Interviewer: The target is a YbjN domain-containing protein from the Bacteroidota/Chlorobiota group: MDIIKSLQKIADELGGSFTEYSNNNLIVTVPTSDGRFQGITTYILEHEGKKVLEIASRVCDADLPDINYKSLLEMNQDLTYSKIVIFDGYIQLASEVIVEHINEVILKDIVEEIGHTADTIEFKLTGKDVH

The starting antibody Fv, numbered sequentially along each chain, is: VH: DVQLQESGPSLVKPSQTLSLTCSVTGDVIKIKEWSWIRKFPGNRLEYMGYVDGKGRIFYNPSLKSRISITRDTSKNQYYLDLNSVTTEDTATYYCANSRRGYWGQGTLVTVSA VL: DIVLTQSPATLSVTPGNSVSLSCRASQSVSNRLHWYQQKSHESPRLLIKAAHWLVSGIPSRFSGSGSGTDFTLSINSVETEDFGMYFCQQRDPFLYTFGGGTKLEIK

Designer: Every structure and binding effect here is predicted, and none is measured.

Interviewer: Judge heavy K54R with light R91V. Heavy Lys54 forms salt bridges with target Glu54 and Glu96 and rests against Phe87, while light Arg91 grazes target Arg58 and Tyr90. Does predicted binding drop?

Designer: Yes, it drops, so the starting design remains the parent. The candidate has no reliable placement on the target, leaving no contacts to explain the loss.

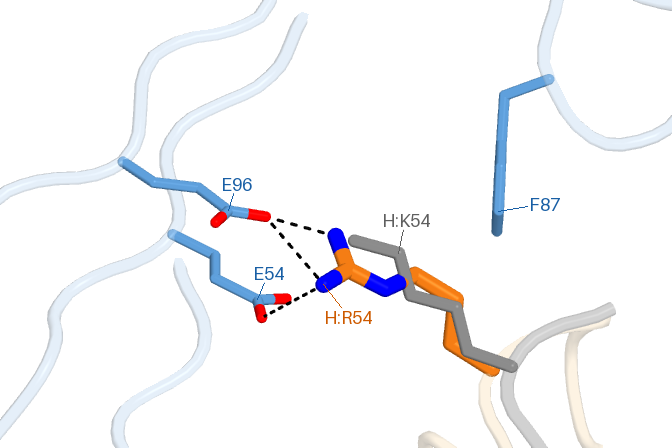
Heavy K54R near target Glu54, Phe87 and Glu96, with the old side chain gray, the new one orange and target residues blue. Dashes in these pictures mark polar contacts in a single prediction; the description keeps to bonds found in a majority of the models.

Interviewer: Suppose heavy K32G/K54R is introduced instead. Heavy Lys32 only brushes target Asp88. What happens?

Designer: Predicted binding improves greatly, and this becomes the parent. Heavy Gly32 hydrogen-bonds to target Asp88 through its backbone, and heavy Arg54 keeps the lysine's partners. Glycine may let the loop settle closer, though neither mutation is tested alone.

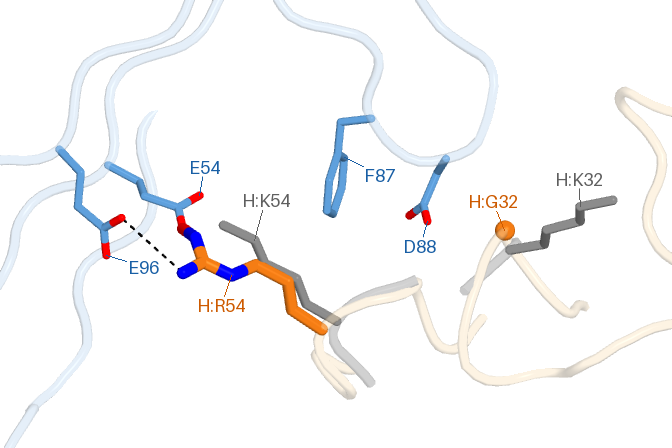
Heavy K32G/K54R with target Glu54, Phe87, Asp88 and Glu96.

Interviewer: Heavy Arg56 pairs with target Glu54 and lies against Tyr43, while heavy Phe58 contacts target Asn25 and Tyr43. Does heavy R56N/F58L undermine the parent?

Designer: Yes, severely in the prediction, so the parent stays. No dependable pose emerges, so blaming the lost charge and aromatic ring is only a guess.

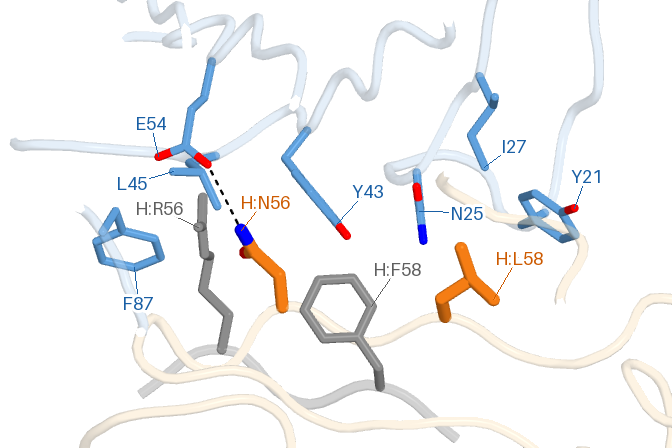
Heavy R56N/F58L amid target residues including Asn25, Tyr43 and Glu54.

Interviewer: Judge heavy D52N/R99V with light W53Y. Heavy Asp52 touches target Phe87, near the like-charged Asp88. Heavy Arg99 bridges to target Asp61 and Asp63 and contacts Asp88 through Tyr90. Light Trp53 covers target Asp61, Asp63, Leu64 and Pro65. Does predicted binding fall?

Designer: No, it climbs, and all three carry forward. Heavy Asn52 hydrogen-bonds to target Asp88, heavy Val99 sits against target Gly89 and Tyr90, and light Tyr53 keeps target Leu64 and Pro65 while hydrogen-bonding to Asp129. Relieved repulsion and new bonds may outweigh the lost salt bridges.

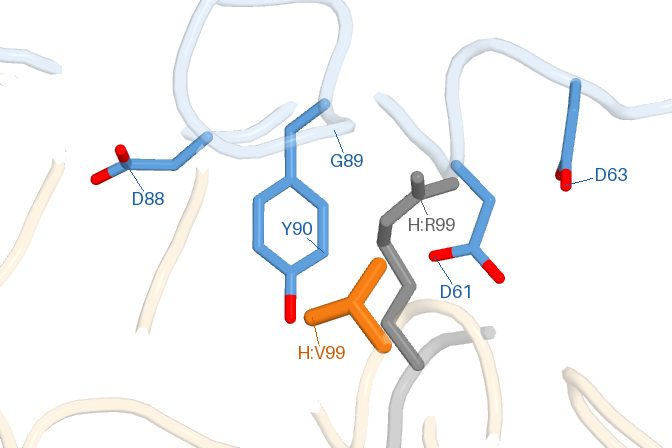
Heavy R99V with target Asp61, Asp63, Asp88, Gly89 and Tyr90.

Interviewer: Suppose light R91Y/F94N goes in. Light Arg91 still grazes the target, whereas light Phe94 nestles among target Tyr21, Asn25, Leu26, Ile27, Thr41 and Tyr43. What follows?

Designer: Binding is expected to weaken sharply, so the parent stands. Light Tyr91 meets target Tyr90, but light Asn94 offers just a hydrogen bond to target Asn25. A small amide probably cannot cover that largely hydrophobic patch.

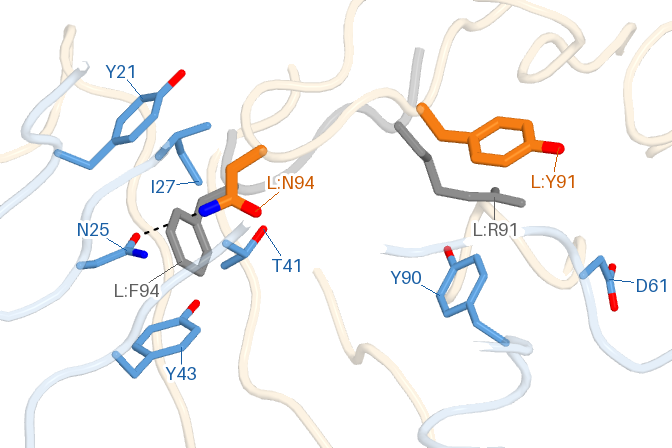
Light R91Y/F94N with target residues including Tyr21, Asn25, Ile27 and Tyr90.

Interviewer: Heavy Arg54 pairs with target Glu54 and Glu96, and heavy Phe58 now leans on target Tyr21 and Asn25. Does heavy R54Y/F58Y undercut that?

Designer: Yes, modelled binding is far weaker, and neither is kept. Heavy Tyr58 retains the same neighbours, while heavy Tyr54 still touches target Phe87 but forms no salt bridges. Losing the positive charge beside those glutamates is the likelier cause.

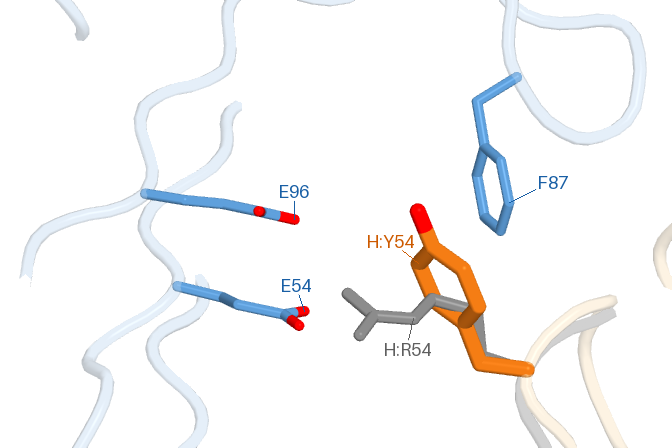
Heavy R54Y with target Glu54, Phe87 and Glu96, the old binder overlaid on the new pose.

Interviewer: Judge heavy N52L with light R91K/P93I. Heavy Asn52 touches target Phe87 and bonds to Asp88, light Arg91 skims target Arg58 and Tyr90, and light Pro93 rests on target Thr41 and Arg58. Does predicted binding drop?

Designer: Yes, steeply, leaving the parent unchanged. The pose shifts: light Lys91 hydrogen-bonds to target Tyr90, heavy Leu52 hardly reaches the target, and light Ile93 lands on target Thr29 and Phe37. Both the amide's bond and proline's rigidity may be missed.

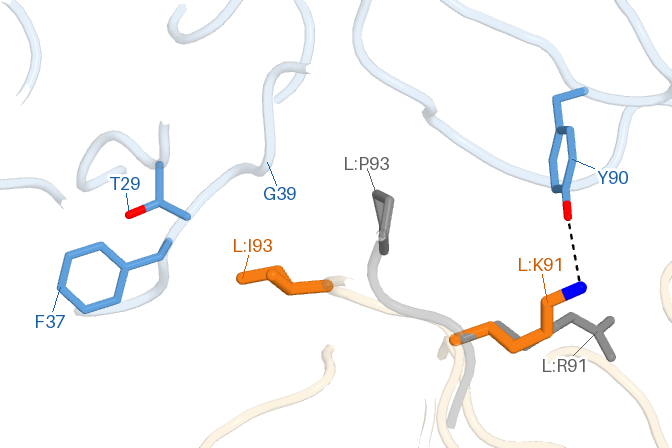
Light R91K/P93I with target Thr29, Phe37, Gly39 and Tyr90, the old binder overlaid on the new pose.

Interviewer: Suppose heavy G32S joins light F94N/Y96R. Heavy Gly32 now only skirts target Asp88, light Phe94 fills its hydrophobic patch, and light Tyr96 hydrogen-bonds to target Arg58. What happens?

Designer: Predicted binding weakens greatly, and the candidate is dropped. Heavy Ser32 changes little, light Asn94 retains only target Ile27, and light Arg96 sits near target Arg58. Charge repulsion probably compounds the lost packing.

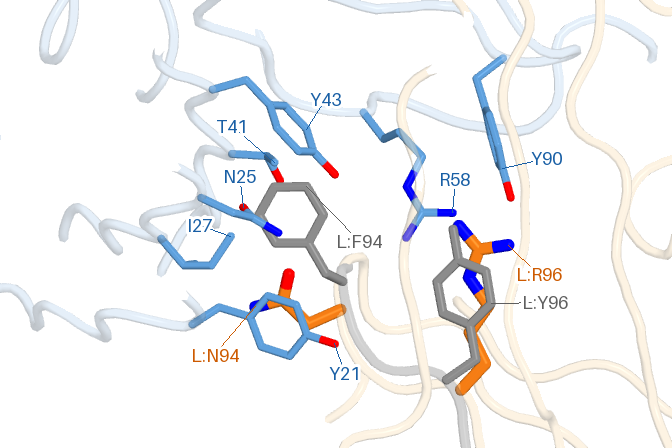
Light F94N/Y96R with target residues including Tyr21, Ile27 and Arg58.

Interviewer: Does heavy F58S with light P93T undermine the parent? The phenylalanine contacts target Tyr21 and Asn25, and the proline target Thr41 and Arg58.

Designer: Yes, the computed loss is large, so the parent remains. Heavy Ser58 hydrogen-bonds to target Asn25 and Tyr43, while light Thr93 makes only glancing contacts. Small polar groups seem poor substitutes for these rings.

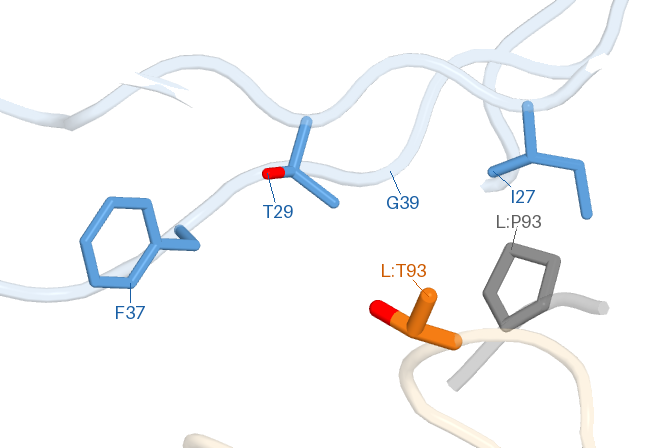
Light P93T with target Ile27, Thr29, Phe37 and Gly39, the old binder overlaid on the new pose.

Interviewer: Judge heavy I31K with light N31T. Heavy Ile31 has no lasting contact, and light Asn31 just brushes target Glu122 and Thr126. Does predicted binding drop?

Designer: No, it rises, making this the parent. Heavy Lys31 grazes target Asp88, light Thr31 holds no stable contact, and heavy Gly32 regains its backbone bond to that aspartate, though some contacts with target Tyr43 vanish. Positive charge near the aspartate may help, but the contacts don't clearly explain the gain.

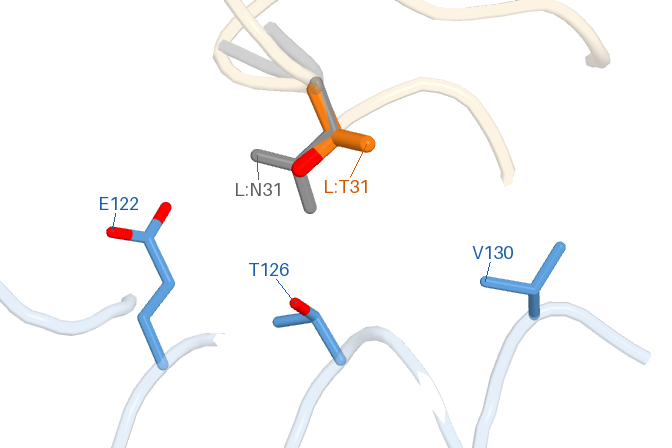
Light N31T with target Glu122, Thr126 and Val130.

Interviewer: Suppose heavy G53S comes with light D92K. The backbone of heavy Gly53 bonds to target Asp88, while light Asp92 has no consistent target partner. What then?

Designer: Binding is expected to weaken, so neither carries forward. Heavy Ser53 adds a hydrogen bond to target Asp88, but heavy Asn52 loses its hold there, and light Lys92 stays unengaged. The added side chain may disturb a closely fitted turn.

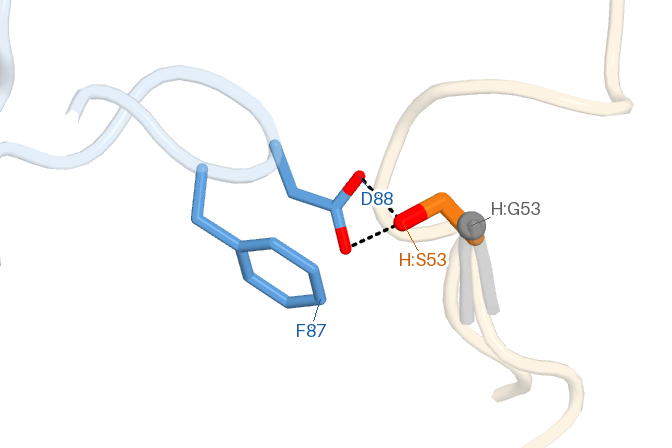
Heavy G53S with target Phe87 and Asp88.

Interviewer: Heavy Gly32 and Gly53 both reach target Asp88 through backbone hydrogen bonds. Does heavy G32Y/G53E undermine the parent?

Designer: Yes, predicted binding declines, and the glycines stay. Heavy Tyr32 trades its bond for contact with target Gly89. Heavy Glu53 keeps its bond and adds contacts, but brings negative charge beside target Asp88, which plausibly offsets them.

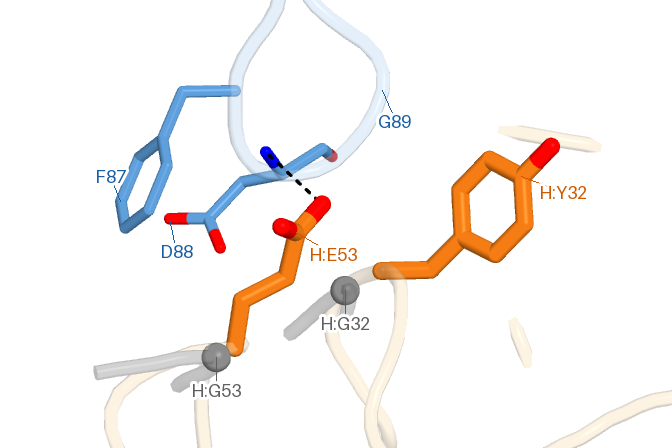
Heavy G32Y/G53E with target Phe87, Asp88 and Gly89.

Interviewer: Judge heavy Y50I/R56K with light Y53W. Heavy Tyr50 currently lacks a stable contact, heavy Arg56 lies along target Tyr43 and Leu45 while pairing with Glu54, and light Tyr53 engages target Leu64, Pro65 and Asp129. Does predicted binding fall?

Designer: Yes, sharply, so the parent holds. Heavy Ile50 stays unengaged, heavy Lys56 keeps the salt bridge but loses target Leu45, and light Trp53 loses target Asp129. Heavy Asn52 also releases target Asp88. Several small losses may add up.

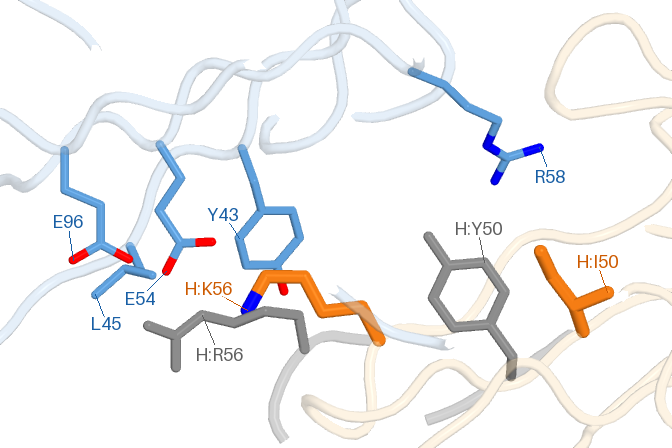
Heavy Y50I/R56K with target residues including Tyr43, Leu45 and Glu54.

Interviewer: Suppose heavy R56N/I57T accompanies light F94E. Heavy Arg56 has those same partners, heavy Ile57 makes backbone bonds to target Asn25 and Tyr43, and light Phe94 covers the patch around target Ile27. What happens?

Designer: Modelled binding weakens, and the parent is kept. Heavy Thr57 preserves the backbone bonds, but heavy Asn56 reduces the salt bridge to a hydrogen bond. Light Glu94 bonds to target Thr19 and Tyr21 and touches Ile27, which probably doesn't repay the lost aromatic coverage.

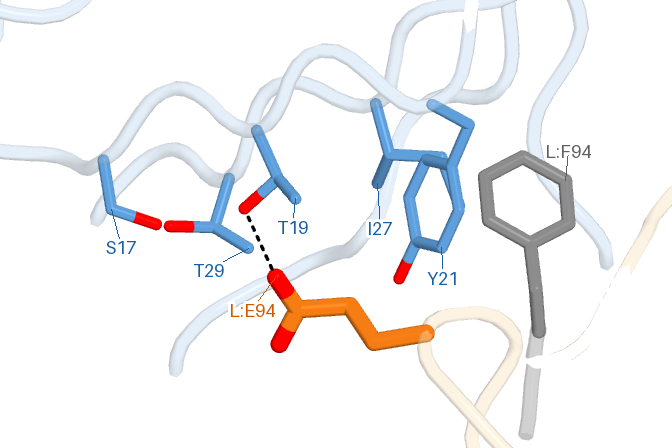
Light F94E with target residues including Thr19, Tyr21 and Ile27, the old binder overlaid on the new pose.

Interviewer: Which design is best overall?

Designer: The one carrying heavy I31K/K32G/D52N/K54R/R99V and light N31T/W53Y. It is predicted to bind far better than the start, with a confidently modelled interface: VH: DVQLQESGPSLVKPSQTLSLTCSVTGDVIKKGEWSWIRKFPGNRLEYMGYVNGRGRIFYNPSLKSRISITRDTSKNQYYLDLNSVTTEDTATYYCANSVRGYWGQGTLVTVSA VL: DIVLTQSPATLSVTPGNSVSLSCRASQSVSTRLHWYQQKSHESPRLLIKAAHYLVSGIPSRFSGSGSGTDFTLSINSVETEDFGMYFCQQRDPFLYTFGGGTKLEIK

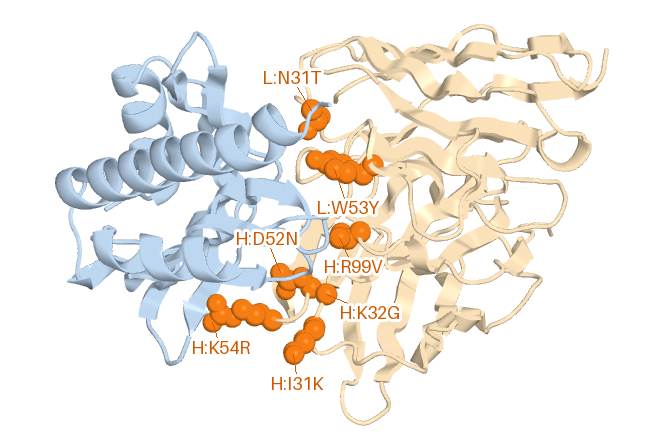
The final complex, with the target pale blue, the binder pale orange and side chains that differ from the start as orange spheres.

Interviewer: What does this target want from a binder?

Designer: The mutations come in groups, so individual preferences are inferences. The predictions favor arginine at heavy 54, facing target Glu54 and Glu96, and at heavy 56, combining charge with packing. Around target Asp88 they favor glycines at heavy 32 and 53 and a neutral hydrogen-bonding amide at heavy 52.

Rings suit the surface around target Tyr21, Ile27 and Thr41: light Phe94, light Pro93 and heavy Phe58. Light Tyr53 and Tyr96 supply hydrogen bonds to target Asp129 and Arg58 respectively, and valine suffices at heavy 99. Heavy Glu33, light Arg32 and light Lys49 form salt bridges too, but go untested.

The predictions disfavor added negative charge beside target Asp88, positive charge against target Arg58, and polar replacements for the packing rings, even when those bring new hydrogen bonds.